The target is a bacterial Ig-like domain-containing protein from Pseudomonas, possibly a single domain of it, with the sequence: MSVDKNAVPAITSVKDDQGSEIPNGGATTATSVQLNGLAGAGENVQILDGVVVRGQVVATAAGHWALSLTGLTRAPHSITARGEAGFSPARTFTVIAGK

The starting binder is a 120-residue nanobody (VHH): EVQLVESGGGLVQAGGSLRLSCAASGFTVGSRLMDWYRQAPGKQRVVVASILTESLAFYSNSVKGRFTISRDNAKNTVYLQMNSLKPEDTAVYYCAALHLTPSGEIAHYWGQGTQVTVSS

Computed backbone of the complex, before any changes:
Amino acid sequence: MSVDKNAVPAITSVKDDQGSEIPNGGATTATSVQLNGLAGAGENVQILDGVVVRGQVVATAAGHWALSLTGLTRAPHSITARGEAGFSPARTFTVIAGK
Amino acid sequence: EVQLVESGGGLVQAGGSLRLSCAASGFTVGSRLMDWYRQAPGKQRVVVASILTESLAFYSNSVKGRFTISRDNAKNTVYLQMNSLKPEDTAVYYCAALHLTPSGEIAHYWGQGTQVTVSS
């Protein structure tokens, strides 16, 4: 499944530092998140916040990928995953001040 | 006005090399994620290389180890060095830059493309 396919990656979960899901459009006090997603088997995937690249990963043979983002600023974030065919739908959340 | 102008394409025998150039105007290439895409006949346009803001490069599996993306900030130009070319690398190659639309969506500025043809 590593041939050219017309499928974009997906972001399937965004979890805070306690392991809780941050829903799309949600808020968190965490400055670190765990991303999980799907892509083609063995596909190289770039992870972006807006237009800033935060990392790159290779999907497993089963098409899964994961990446931890740390040092998130107190601001809105819009995370996408890019594969060969394009960008995933954005996953958005806002990091707010604690307490 | 943003413009991207590709050059350096041509006909080359399999196993050969080409170096593509993308001259940018209207923005600084060092301040922005820059990509090379290609579109083979009858196929969708796909990203093959990207240069990261931290000097890390992204490559698709089909070109990893054979292609190298680089940039020269003084000339405001991005390059794609293509080695060990194969007939399946035949495509129009496009330079692209990412930006956000006013609505916050990711979009590309595109060059006009440069044809690369690899003969067997």

Residues are numbered sequentially along each chain, not by an antibody scheme. All complexes are computed models, and every binding outcome is a prediction drawn from them, not a measurement.

The site spans target strands carrying N44, V45, Q46, V53, Q56, T80 and R82, and loops carrying V51, E84 and F87. In the starting complex, target R82 forms a salt bridge with binder D35 and hydrogen bonds with binder Y37 and S50. The binder's CDR2 lies along target N44 to Q46, its framework meets target E84, and its CDR3 covers target V51 and F87. Each mutant is compared with its parent, the best design up to that point.

L33->I, in CDR1, is predicted to weaken binding greatly. In the parent, L33 rests against target V53, whereas the mutant has no reliably modeled binding mode. Isoleucine matches leucine in size and is also nonpolar, so its branch next to the backbone may be what fits poorly.

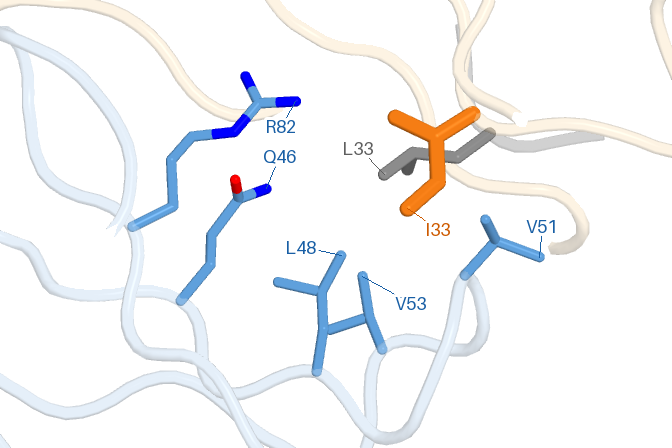
Binder L33->I, with the old side chain in gray, the new one in orange, and target Q46, L48, V51, V53 and R82 in blue. The close-ups each come from a single predicted structure, whose polar contacts are dashed; some don't hold up in repeat predictions, and the text doesn't count them.

With L33->V, predicted affinity falls. Valine offers less reach toward target V53 than leucine, and the placement of this mutant is also uncertain. Valine and isoleucine both branch at the beta carbon, which suggests that shape matters here beyond hydrophobicity. L33 is retained.

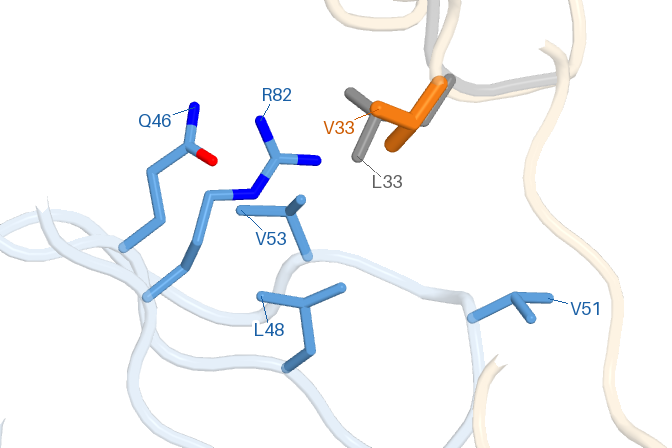
Binder L33->V beside target Q46, L48, V51, V53 and R82.

F58->Y, in CDR2, gives a large predicted loss. The parent's ring lies across target N44, V45, Q46 and Q56, while the tyrosine mutant cannot be placed with confidence. The added hydroxyl may be hard to accommodate at the tip of a rigid ring, even among polar neighbors.

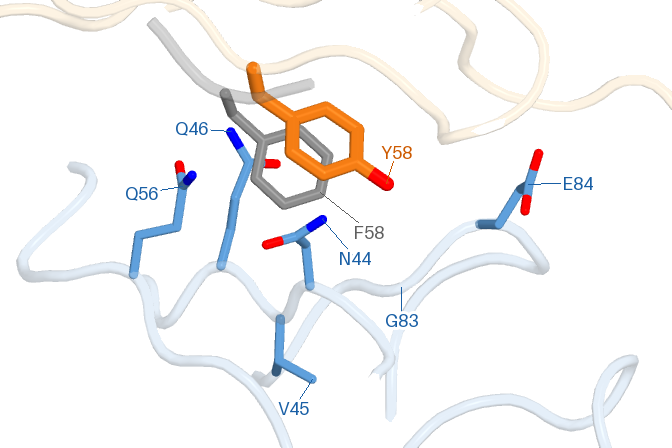
Binder F58->Y with target N44, V45, Q46 and Q56.

H99->Y, in CDR3, is predicted to strengthen binding. Histidine and tyrosine both only graze target V51. Elsewhere, binder S50 loses its hydrogen bond to target Q46, and binder L98 and I106 draw away from target F87 and T80, respectively. These contacts do not explain the gain. The Y99 mutant becomes the parent.

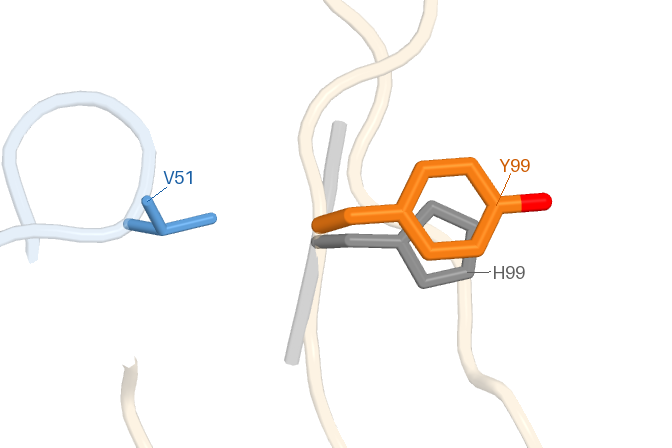
Binder H99->Y near target V51.

Predicted affinity rises with F58->E. The ring's broad contact with target N44, V45, Q46 and Q56 gives way to hydrogen bonds with N44 and Q46, whose amides are natural donors to a carboxylate. The binder also shifts. Its R32 meets target V51, and its L33 gains contact with target L48 and a backbone hydrogen bond to V51, while its framework V46 and V47 give up contacts with target E84 and R82. The gain may reflect the new position as well as the new polar bonds. E58 joins Y99 in the parent.

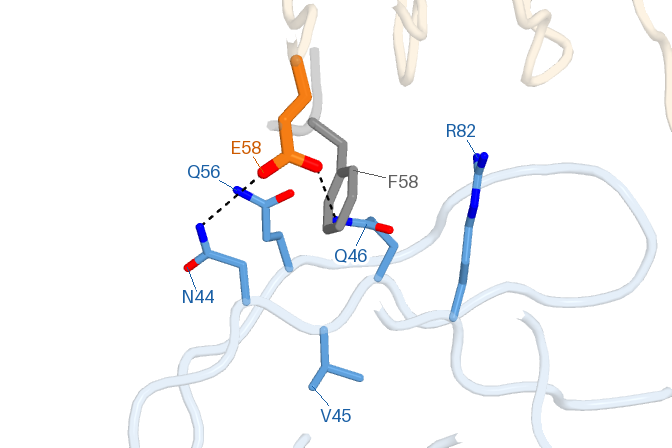
Binder F58->E with target N44, V45, Q46, Q56 and R82.

L52->S, in CDR2, lowers predicted affinity sharply. In this parent, L52 sits against target Q46 and V53, and the serine mutant yields no dependable complex. With glutamate at binder position 58, the interface may rely on the nonpolar surface that leucine supplies.

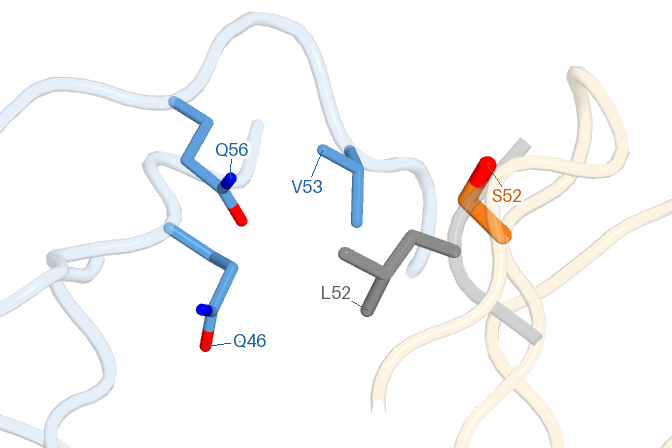
Binder L52->S, overlaid on the parent's pose, with target Q46, V53 and Q56.

A large predicted loss follows A57->L, also in CDR2. Alanine has no consistent contact with the target in this parent, and the mutant's position is unresolved. The contacts offer no explanation, although a larger side chain could disturb the conformation of CDR2.

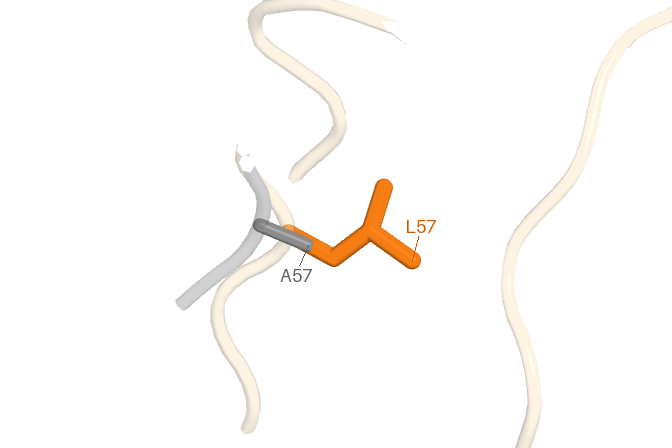
Binder A57->L, with no target residue close enough to be drawn.

Together, L33->W in CDR1 and E105->Y in CDR3 are predicted to weaken binding greatly. The parent's L33 touches target L48, V53 and R82 and forms a backbone hydrogen bond with V51. Its E105 lies against target P89 and A90 and hydrogen bonds to the A90 backbone. No credible arrangement emerges for the mutant. Either aromatic group could crowd an existing fit, and their effects cannot be separated.

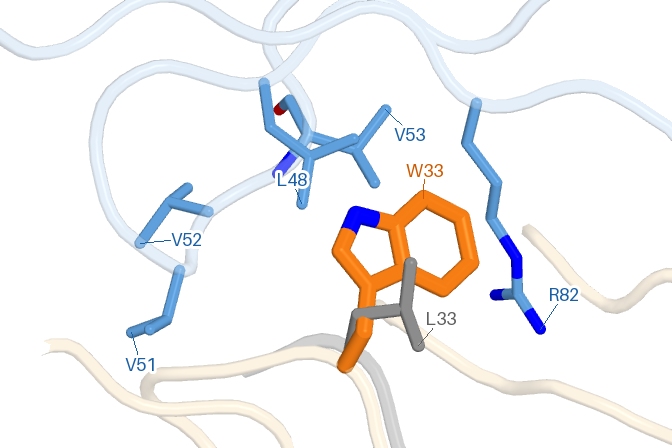
Binder L33->W, overlaid on the parent's pose, with target L48, V51, V52, V53 and R82.

I106->L, in CDR3, brings a predicted loss. Both isomers contact target T80 and F87. Binder L100 gains contact with target S78, while binder T53 loses contact with target V53. Since position 106 keeps its partners, the cause is unclear, though altered branching may subtly change how the loop sits.

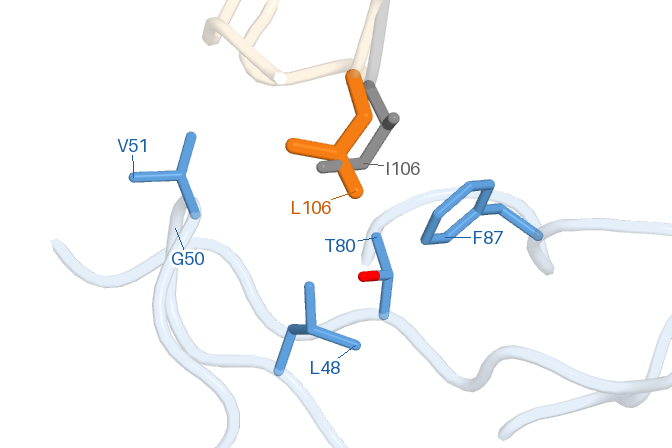
Binder I106->L among target L48, G50, V51, T80 and F87.

Predicted affinity falls steeply with S103->L, in CDR3. Serine only brushes target T92, and the leucine mutant has no well-defined place on the target. So marginal a contact does not account for the loss. A small polar residue may simply suit this part of the loop better.

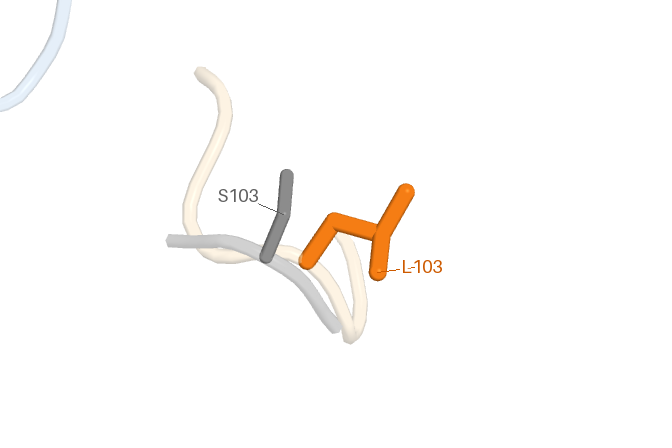
Binder S103->L, with no target residue near enough to appear.

Combining L52->S and A57->L produces a large predicted loss. The pair removes the leucine that meets target Q46 and V53 and adds one where the parent has no stable contact, leaving the complex uncertain. Each replacement is already strongly unfavorable alone in this parent, and neither compensates for the other.

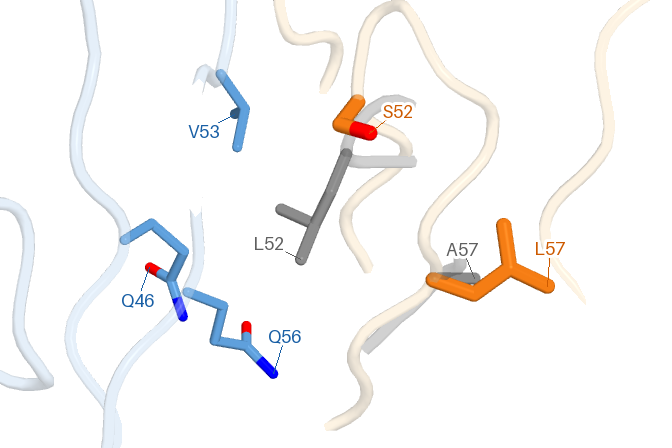
Binder L52->S and A57->L, overlaid on the parent's pose, with target Q46, V53 and Q56.

R32->W in CDR1, paired with G104->W in CDR3, sharply reduces predicted affinity. In the parent, R32 leans on target V51 and the G104 backbone hydrogen bonds to target S78. The mutant cannot be positioned reliably. Tryptophan in place of glycine adds bulk and restricts the backbone, which could hinder a close approach, but the replacement at position 32 may contribute as well.

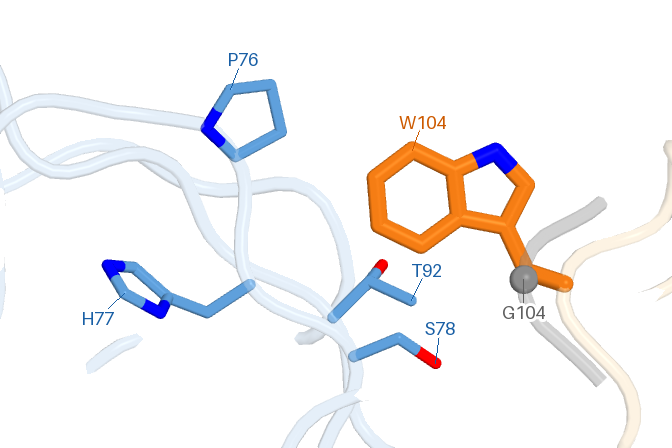
Binder G104->W with target P76, H77, S78 and T92.

E105->G is predicted to weaken binding. Glutamate contacts target P89 and A90 and hydrogen bonds to the A90 backbone, whereas glycine keeps only a glancing contact with A90. Removing those interactions probably explains the loss, perhaps together with greater flexibility in CDR3.

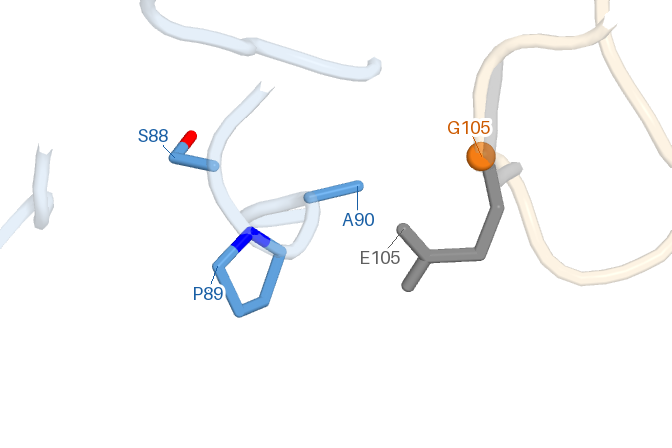
Binder E105->G beside target S88, P89 and A90.

For D35->R, in CDR1, the predicted loss is large. Aspartate forms the salt bridge with target R82, and the arginine mutant has no trustworthy bound arrangement. The likely cause is charge reversal, which removes an attraction and brings a longer, positive side chain toward the target's arginine.

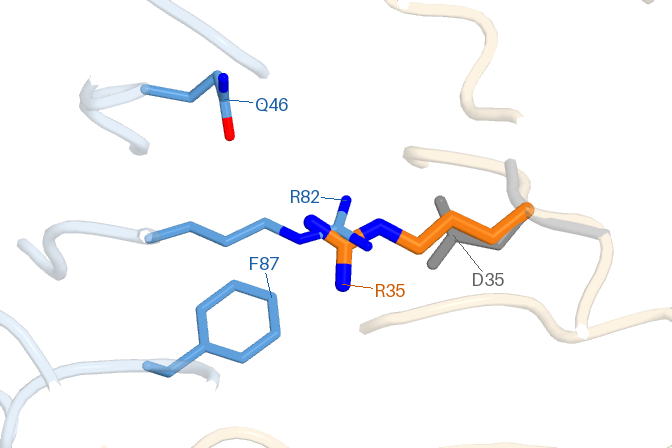
Binder D35->R, overlaid on the parent's pose, with target Q46, R82 and F87.

S50->W, in CDR2, makes predicted affinity fall steeply. Serine scarcely reaches target R82 in this parent, while tryptophan lies against it, and binder S60 gains contact with target E84. However, binder R32 leaves target V51, and binder L33 loses both its backbone hydrogen bond to V51 and its contact with target R82. The large ring appears to make its own contact at the expense of those made by CDR1.

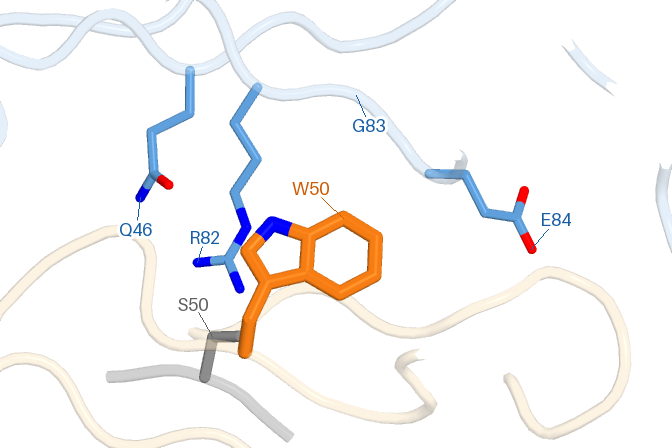
Binder S50->W with target Q46, R82, G83 and E84.

H108->I, in CDR3, is predicted to weaken binding severely. Histidine makes only light contact with target F87, and the mutant's orientation is uncertain. The contacts leave the loss unexplained, but a nearby aromatic residue on the target evidently does not ensure that a nonpolar replacement will fit.

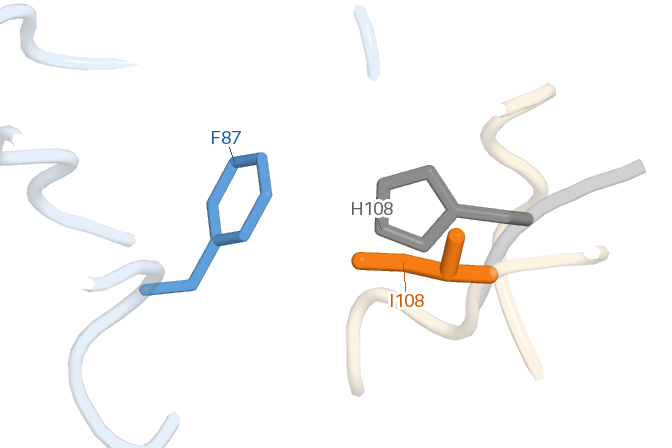
Binder H108->I near target F87.

L52->S together with E58->F gives a large predicted gain. Serine keeps leucine's contact with target V53 but not with Q46. Phenylalanine trades glutamate's hydrogen bonds for contact across target N44, V45, Q46 and Q56. The binder shifts and its framework engages: Y37 hydrogen bonds to target R82, and binder V46 and V47 meet target E84 and R82, respectively. In exchange, binder R32 and L33 lose their contacts with target V51, and L33 leaves target R82.

This mutant becomes the parent, carrying S52, F58 and Y99. Serine at position 52 is strongly disfavored alongside E58 but is accommodated alongside F58. Phenylalanine alone is unlikely to explain the gain, since it ranks below glutamate when L52 is present. The two positions therefore appear coupled, perhaps through the way the binder sits on the target.

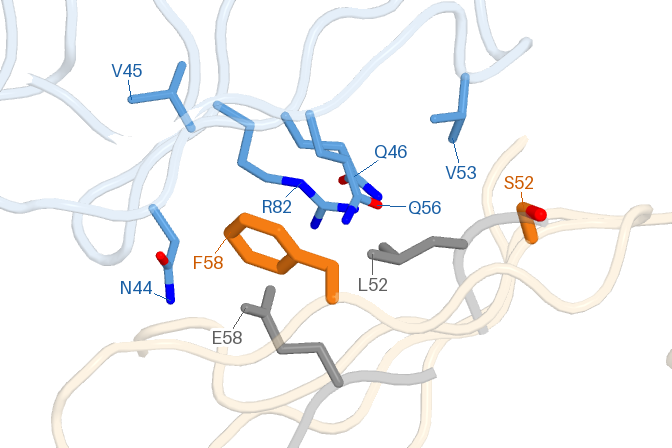
Binder E58->F and L52->S with target N44, V45, Q46, V53, Q56 and R82.

With F58->S in CDR2 and L100->M in CDR3, predicted affinity falls. Serine touches only target Q46, giving up N44, V45 and Q56, while methionine preserves leucine's contacts with target G50 and V51. The hydrogen bond from binder S50 moves from target R82 to Q46, binder S62 loses its bond to target E84, and binder L98 gains contact with target V51 and F87. Reduced coverage at position 58 is a plausible cause, although neither replacement is tested alone.

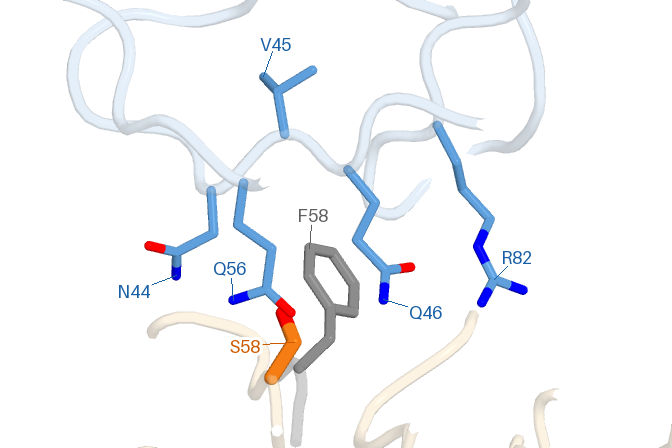
Binder F58->S with target N44, V45, Q46, Q56 and R82.

F58->L combined with G104->Y is predicted to weaken binding greatly. Leucine still reaches target N44, Q46 and Q56 but misses V45. Glycine at position 104 lightly touches target S78, whereas tyrosine finds no consistent partner. Binder S62 again loses its hydrogen bond to target E84, while binder S50 gains one to target Q46 and binder L98 meets target V51 and F87. The loss could arise from the missing ring at 58, a constrained CDR3, or both. The parent is retained.

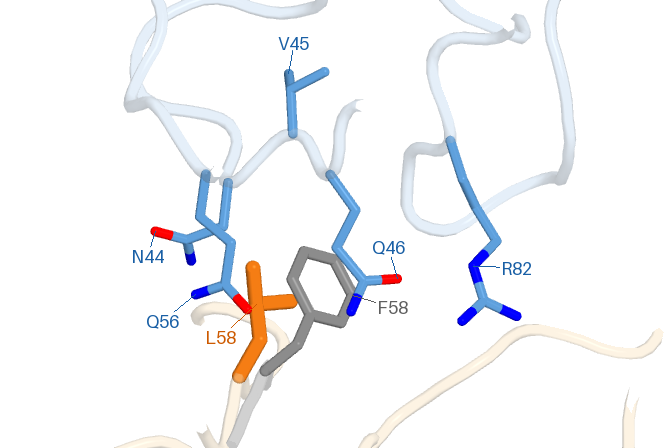
Binder F58->L with target N44, V45, Q46, Q56 and R82.

The best design overall differs from the start by L52->S and H99->Y. Its modeled interface is confident, and its predicted affinity is far higher than that of the starting binder.

Its sequence is: EVQLVESGGGLVQAGGSLRLSCAASGFTVGSRLMDWYRQAPGKQRVVVASISTESLAFYSNSVKGRFTISRDNAKNTVYLQMNSLKPEDTAVYYCAALYLTPSGEIAHYWGQGTQVTVSS

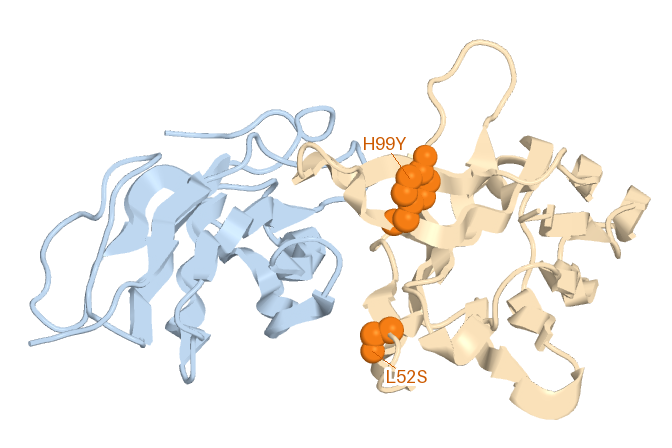
The whole final complex, with the target in pale blue, the binder in pale orange, and the side chains changed by L52->S and H99->Y as orange spheres.

The predictions favor a binder that meets target R82 with an acidic side chain at position 35, supported by hydrogen bonds from Y37 and a small S50. The framework is a substantial part of the preferred interface, although its positions are not varied here. Binder V46, V47, S60 and S62 gather around target E84, binder N61 hydrogen bonds to target G42 and N44, and binder Q44 bonds to the backbone of target A85.

Over target N44, V45, Q46 and Q56, the favored residue is phenylalanine at binder position 58, paired with serine at 52. Glutamate at 58 with leucine at 52 is a lower-ranked alternative, so these positions are best chosen together. Nonpolar side chains cover the neighboring surface, with binder L33 on target L48 and V53, binder L100 on target G50 and V51, and binder I106 on target G50 and F87. Tyrosine is preferred to histidine at binder position 99, for reasons the contacts do not reveal.

On the binder, the predictions argue against a positive charge at 35, a bulky ring at 50, beta-branched residues at 33, tyrosine at 58, glycine at 105 and leucine at 106. Aromatic residues at 104 are also disfavored, though only tested in pairs. Positions with little target contact are not necessarily free to change, since larger aliphatic side chains at 57 and 103, and isoleucine at 108, each bring a large predicted loss.